Target, a putative SPP1-family phage head-tail adaptor: MIDKKTRVKDAQMVYNKKITIQKKTTARNEEGIYIDTWMDYVSVYAYAKKLYGKEYFAAAVVNAQDSLKVYVRYISKLDSSKVDISTTNLRMIFENQTYDIKNIDDIGFENRTIEILVESQRGDAL

Starting design, an 82-residue minibinder: GLEALRNQLRQLVEKYSDEFKKLANQQGGLSNPASVILHFIVDLMDDDGSDDEKLAAKYKGISPEIIQQFADTIKKIKAAMQ

Predicted starting complex, target first:
């Protein structure tokens, strides 16, 4: 549980998980057919955590309880005010799994920490 | 239990979905309604009842009456999570 008055600053954030953000490129092939290709865009070390406690409960209200919160130090390549990116043309690769990005937020607009909310592409068909 | 209270929140979210969609659009960037709702609920869970006017200012598209409906249910949830 993270106390609102005790920001994530208080010693639990360890940026030791390597993530890769890929960006979608759409181009016509030699036959004139549009093909989507995912290219590595940036790789950074991140703090990645599962949701628990209050956040898990809140996410469950919107069926996002299985989401992963990923924190990275600010980089301009992940700032939509400076580059042309969106949650639909980016995805995350982590531990050989692909994640859809649901939200990218420069916390407090302070250019210090970016919060990324992701959800695994794995299905629930079992 | 908590599952029933969560379902009450889901009903409130569905009832006021247009308000959260509008608020997400006003925030620009890469926000979506689910993220707005998640942060709203977390803010209410962290609120001790003294910040209702501040929350109403932060979530301008959400009327104080709507905030109170969520807060009443969240108060029960906070007690149950103790």
């Amino acid at each position: 549980m993270i106390d609102k008055k005790t920001r994530v600053k208080d010693a639990q954030m360890v940026y030791n998980k390597k993530i890769t953000i890929q960006k979608k490129t759409t181009a016509r092939n030699e036959e004139g057919i549009y093909i989507d290709t995912w290219m590595d865009y940036v790789s950074v070390y991140a703090y990645a955590k599962k949701l628990y406690g209050k956040e898990y409960f809140a996410a469950a209200v919107v069926n996002a309880q299985d989401s992963l919160k990923v924190y990275v130090r600010y980089i301009s390549k992940l700032d939509s005010s400076k580059v042309d990116i969106s949650t639909t043309n980016l995805r995350m690769i982590f531990e050989n799994q692909t994640y859809d990005i649901k939200n990218i937020d420069d916390i407090g607009f302070e250019n210090r920490t970016i919060e990324i909310l992701v959800e695994s592409q794995r299905g629930d068909a079992l | 239990g908590l599952e029933a209270l969560r379902n009450q929140l889901r009903q409130l979210v569905e009832k006021y979905s247009d308000e959260f969609k509008k608020l997400a659009n006003q925030q620009g960037g890469l926000s979506n309604p689910a993220s707005v709702i998640l942060h709203f609920i977390v803010d209410l869970m962290d609120d001790d009842g003294s910040d209702d006017e501040k929350l109403a200012a932060k979530y301008k598209g959400i009327s104080p009456e709507i905030i109170q409906q969520f807060a009443d249910t969240i108060k029960k949830i906070k007690a149950a999570m103790q």

The site combined a helical stretch of the target, Lys54 to Val62, with strand residues around Lys102 to Ile104 and nearby loops. The binder's first two helices covered the helical stretch, while the loop between them reached the strand. All structures and binding outcomes here came from computational prediction, and none was measured. Each candidate was made by mutating the reference, the best binder so far, and was compared with it.

In the R6V+A34G candidate, predicted recognition of the target was poorer than in the reference. In binder helix 1, Arg6 had lain against target Phe57, Ala60 and Val61, whereas the shorter valine reached only Phe57. In helix 2, glycine gave up most of Ala34's contact with target Val62. Either loss of packing could have mattered.

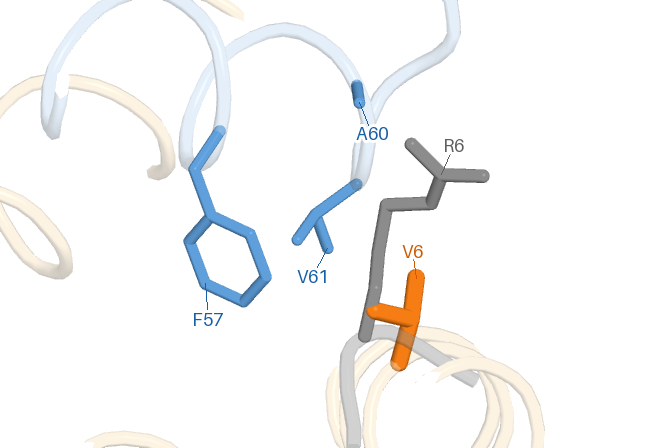
R6V beside target Phe57, Ala60 and Val61, with the old side chain gray, the new one orange and target residues blue. Dashes in these pictures mark polar contacts in a single prediction; only those that persist from model to model count as bonds in the text.

For R6V+D46G, predicted affinity was compromised. Val6 again touched only target Phe57, and removing Asp46 from helix 2 broke its salt bridge with target Lys54. Binder His39 also lost its hydrogen bond to target Glu115. The mutations' effects could not be separated.

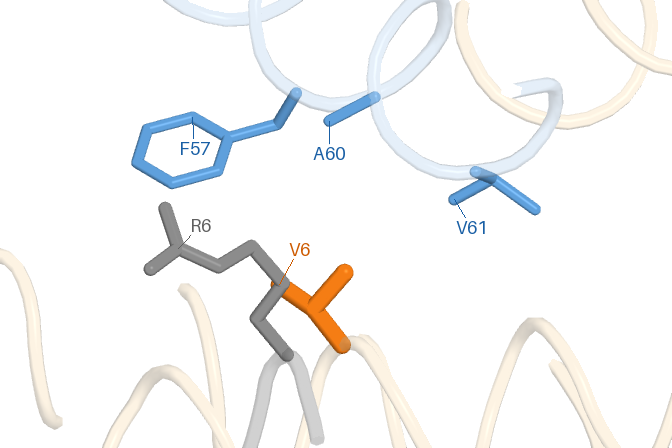
R6V with target Phe57, Ala60 and Val61.

The I37K mutation lowered modelled affinity. Lysine kept this helix 2 position's contact with target Val62, but binder Ala34 lost its own, and binder His39 no longer bonded to target Glu115. A charged side chain may have suited this nonpolar patch less well.

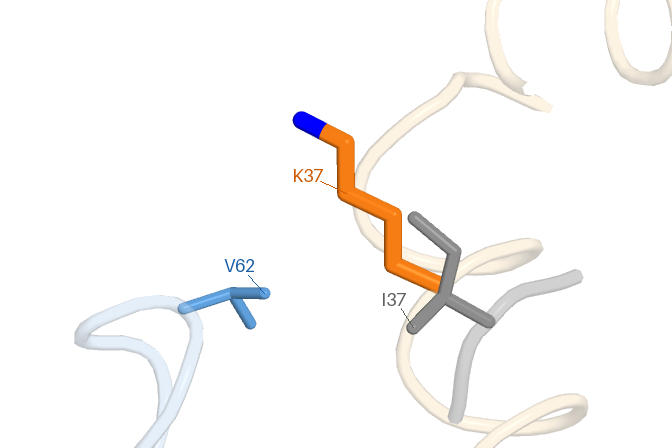
I37K beside target Val62.

The R10F candidate was predicted to bind worse. Arg10, in helix 1, had rested on target Val61 while hydrogen-bonding to target Asn63 and the Ala60 backbone. Phenylalanine preserved the packing, but its ring could not donate hydrogen bonds, which probably explained the decline.

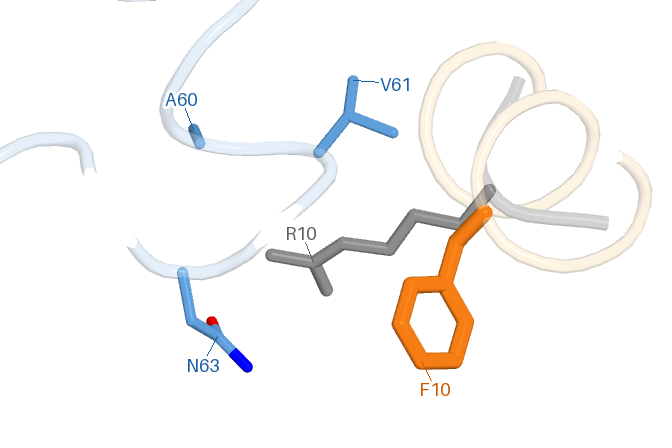
R10F with target Ala60, Val61 and Asn63.

After G29N, the modelled interface was plausibly as stable as before, and the reference was retained. Gly29, in the binder loop, had only grazed target Ser80, and asparagine found no lasting partner.

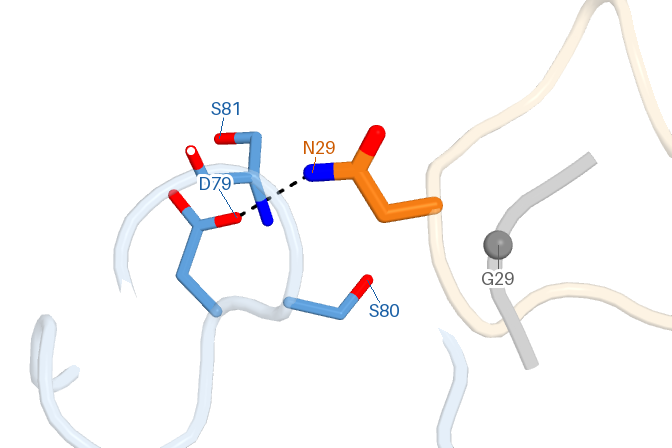
G29N near target Asp79, Ser80 and Ser81.

Given R10W+I37L, the model expected greatly diminished binding. The mutations removed Arg10's hydrogen-bonding group and reshaped the side chain facing target Val62. The binder could not be placed reliably, so no new contacts were available to explain the drop.

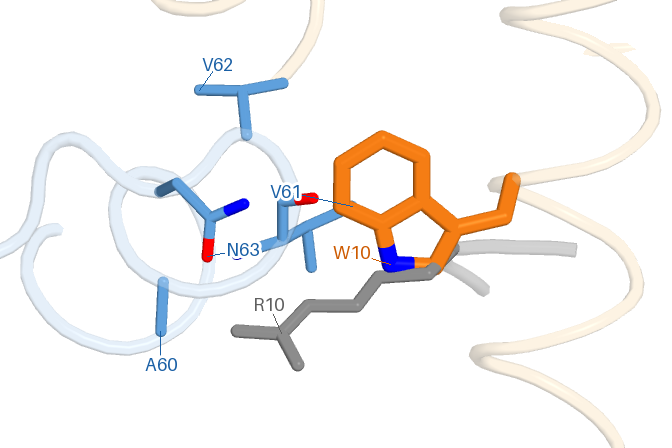
R10W with target Ala60, Val61, Val62 and Asn63.

In the R6L+R10I candidate, computed recognition was far poorer, again without a trustworthy placement. Both binder arginines around target Ala60 and Val61 had become shorter, nonpolar residues, presumably sacrificing reach as well as hydrogen bonding.

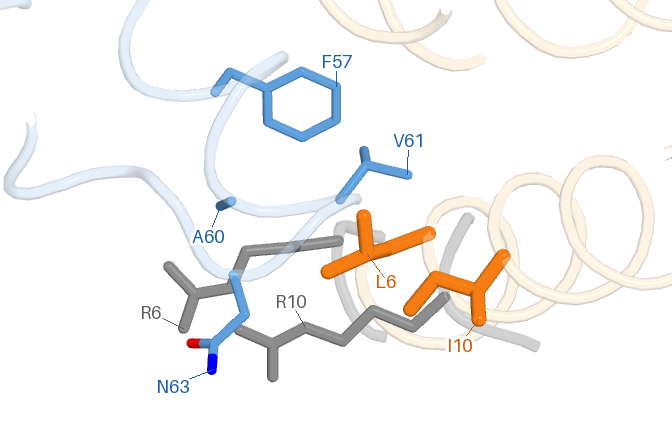
R6L+R10I with target Phe57, Ala60, Val61 and Asn63.

For R10K+L30I, predicted affinity was essentially unaltered, and neither mutation was kept. Lys10 retained only the packing against target Val61. In the binder loop, Leu30 had touched target Ser80, Ser86, Thr87 and Ile104, with a backbone hydrogen bond to Asn103. Ile30 touched Ser80 and paired backbone to backbone with Ile104, which may have offset the losses.

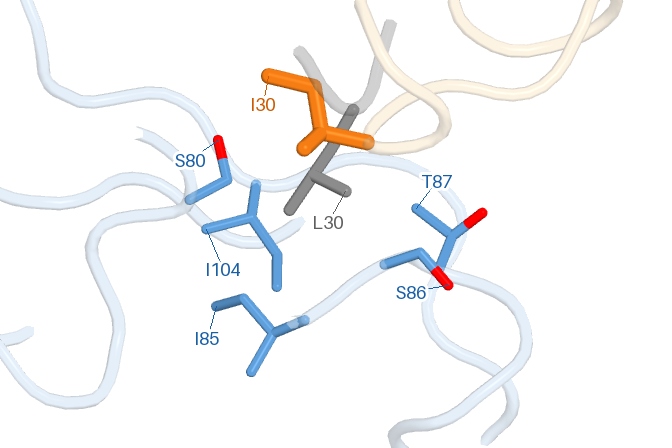
L30I among target Ser80, Ile85, Ser86, Thr87 and Ile104.

The L38F mutation boosted predicted affinity, and this candidate became the reference. Leu38, in helix 2, had covered target Ala58 and Ala59. Phenylalanine kept those contacts and extended to target Glu55 and Leu117, suggesting that the small alanines left room for a larger ring. Binder Ser35 also gained a hydrogen bond to the target Lys102 backbone.

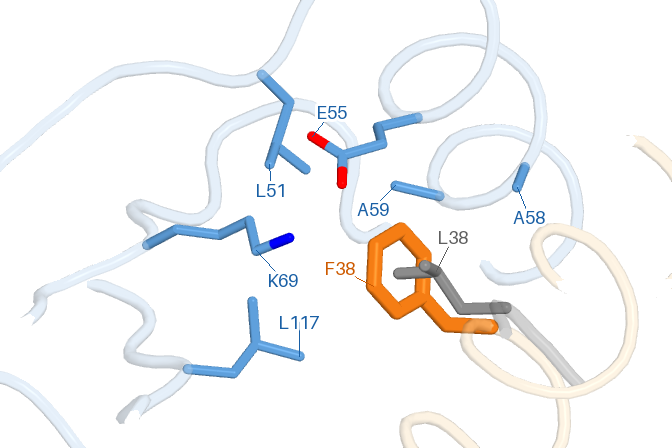
L38F with target Leu51, Glu55, Ala58, Ala59 and Leu117.

With R10K alone, the new reference was predicted to bind worse. Lysine still met target Val61 and bonded to Asn63, but lacked arginine's hydrogen bonds to the target backbone at Ala60 and Val61. Positive charge was apparently not enough here, perhaps because arginine's broad guanidinium group can span several acceptors.

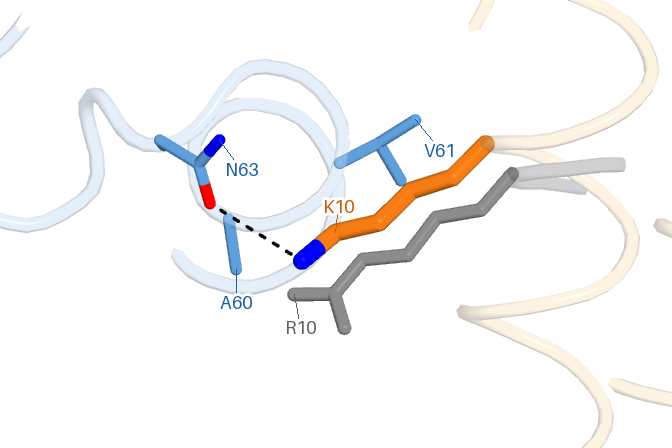
R10K with target Ala60, Val61 and Asn63.

After L30V+S35N, the computed interface was plausibly less stable. Val30 merely skimmed the surface where leucine had touched target Ser80 and bonded through its backbone to Asn103 and Ile104. Asn35, in helix 2, bonded to target Asn103 instead of Lys102. Backbone pairings of binder Gly29 with target Thr87 and binder Asn32 with target Lys102 also disappeared, suggesting that one or both mutations had loosened the loop.

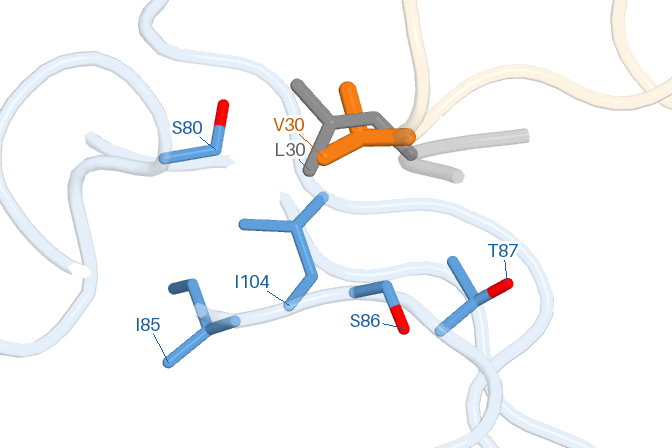
L30V among target Ser80, Ile85, Ser86, Thr87 and Ile104.

Given S35Q+F38W, the model expected much weaker binding. Trp38 still packed broadly, adding target Leu51 and Ala64 while losing Glu55. Gln35, however, lost serine's hold on target Lys102, and the binder loop shed contacts with target Ser80, Thr87 and Asn103. Extra bulk at either position may have displaced the loop.

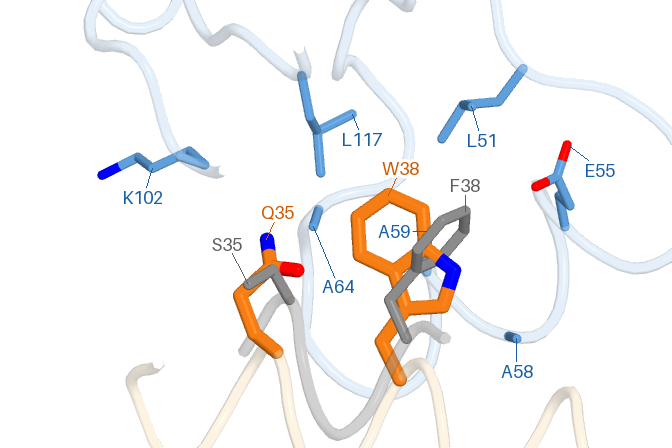
S35Q+F38W with target Leu51, Glu55, Ala58, Ala59, Ala64, Lys102 and Leu117.

In the R6N+R10K candidate, predicted recognition was poorer than in the reference. Asn6, like valine before it, reached only target Phe57, and Lys10 again missed the target backbone. Both changes thinned the contact around target Ala60 and Val61, a likely cause.

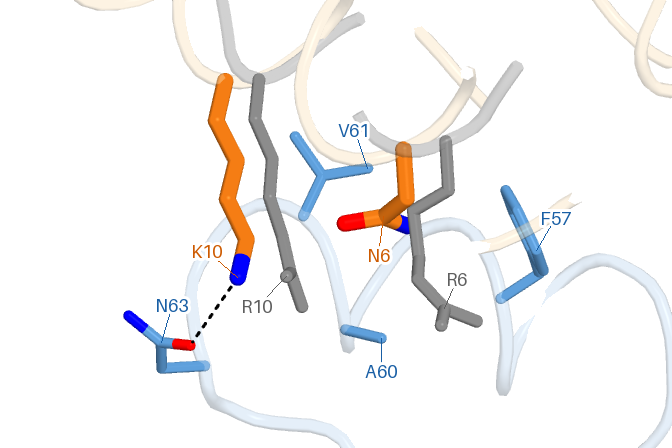
R6N+R10K with target Phe57, Ala60, Val61 and Asn63.

For L30S+Q69E, computed affinity was compromised. Binder position 69, in helix 4, made no persistent target contact before or after. Ser30 only brushed target Thr87, and the loop's backbone pairings with target Thr87, Lys102 and Ile104 were gone. Losing leucine's hydrophobic bulk seemed the likelier cause, though it was not tested alone.

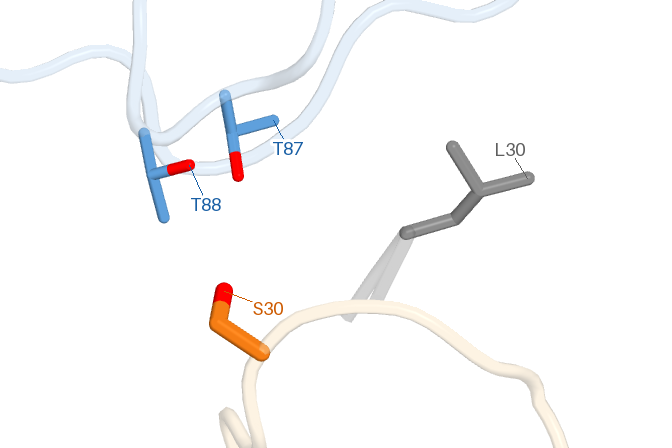
L30S near target Thr87 and Thr88, with the old binder laid onto the new pose.

The R10K+M45F mutations reduced expected affinity. Phe45, in helix 2, contacted target Lys54 and Phe57 just as methionine had. Lys10 made none of arginine's hydrogen bonds, and the binder loop lost backbone pairings with target Lys102 and Ile104. Since R10K had already fared worse alone, the effect of M45F remained unclear.

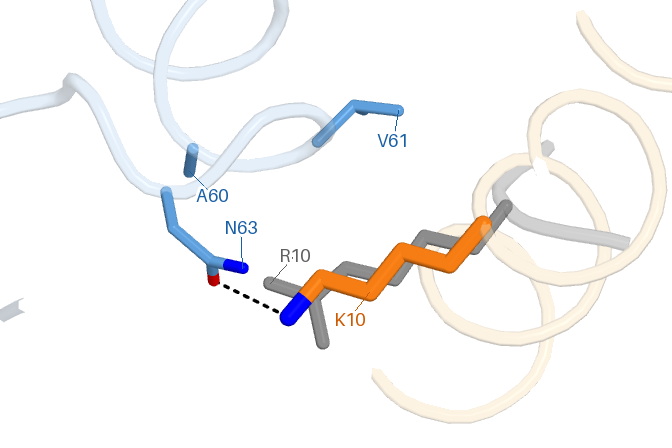
R10K beside target Ala60, Val61 and Asn63.

The N32T+I77E candidate was predicted to bind far better and became the reference. In the binder loop, Thr32 kept asparagine's packing and backbone pairing with target Lys102 and added a side-chain hydrogen bond to that residue's backbone. In helix 4, Glu77 gave up isoleucine's contact with target Phe57, while binder Leu5 and Leu9 settled against that ring. The gain could have come from threonine's hydroxyl securing the loop, from closer helix 1 packing, or from both.

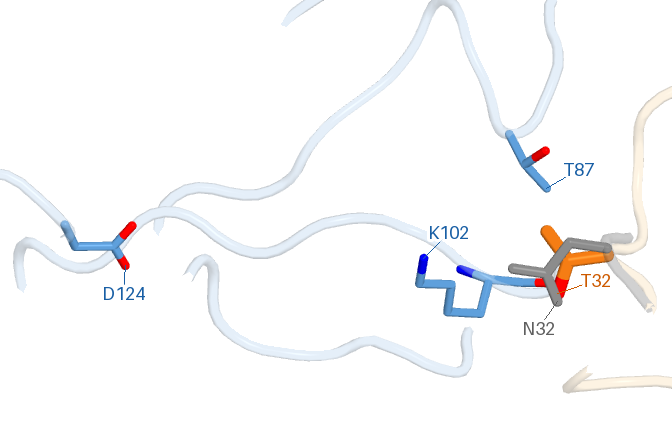
N32T with target Thr87, Lys102 and Asp124.

After Q27R+H39Y, the modelled interface was plausibly far less stable. Binder loop position 27 had no consistent partner in either form, and Tyr39 lay against target Asn103 as histidine had. Yet the binder shifted, separating its Arg6 from target Val61 and costing its Thr32 the packing and side-chain bond at target Lys102. Contacts at the mutated positions did not explain the shift.

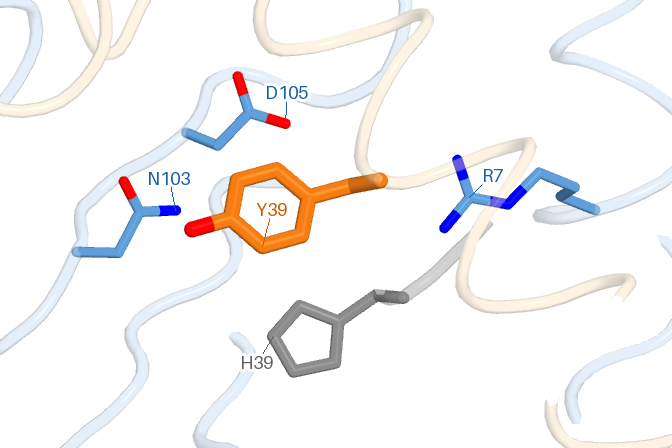
H39Y near target Arg7, Asn103 and Asp105, with the old binder laid onto the new pose.

The best design carried N32T+L38F+I77E and was predicted to bind far better than the start, with a confidently modelled interface.

Final sequence: GLEALRNQLRQLVEKYSDEFKKLANQQGGLSTPASVIFHFIVDLMDDDGSDDEKLAAKYKGISPEIIQQFADTIKKEKAAMQ

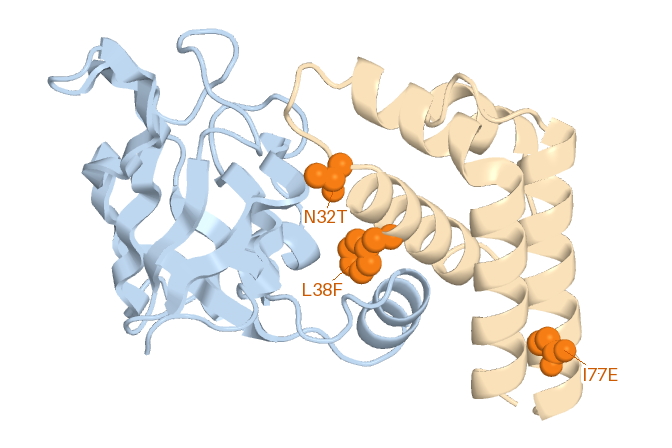
The final complex, with the target pale blue, the binder pale orange and the side chains that differ from the start as orange spheres.

Along the target helix, the predictions favored hydrophobic cover: binder Leu2, Leu5, Leu9 and Met45 around target Phe57, and binder Ala34, Ile37 and Ile41 over target Ala58, Val61 and Val62. Phenylalanine at binder position 38 suited the space between target Ala58, Ala59 and Leu117. Arginine was preferred at binder position 10, apparently for its hydrogen bonds to the target backbone and Asn63. Binder Arg6's long side chain and Asp46's salt bridge to target Lys54 also seemed worth keeping, though neither was tested alone.

At the target strand, the predictions favored a binder loop held by backbone hydrogen bonds, with leucine or perhaps isoleucine at position 30 and a small serine nearby at 35. Thr32 and Glu77 were favored as a pair. The models argued against lysine at binder position 37 and nonpolar replacements for Arg10. Less directly, through paired mutations, they also discouraged shortening residues 6 or 30, enlarging 35 and 38 together, and combining Arg27 with Tyr39.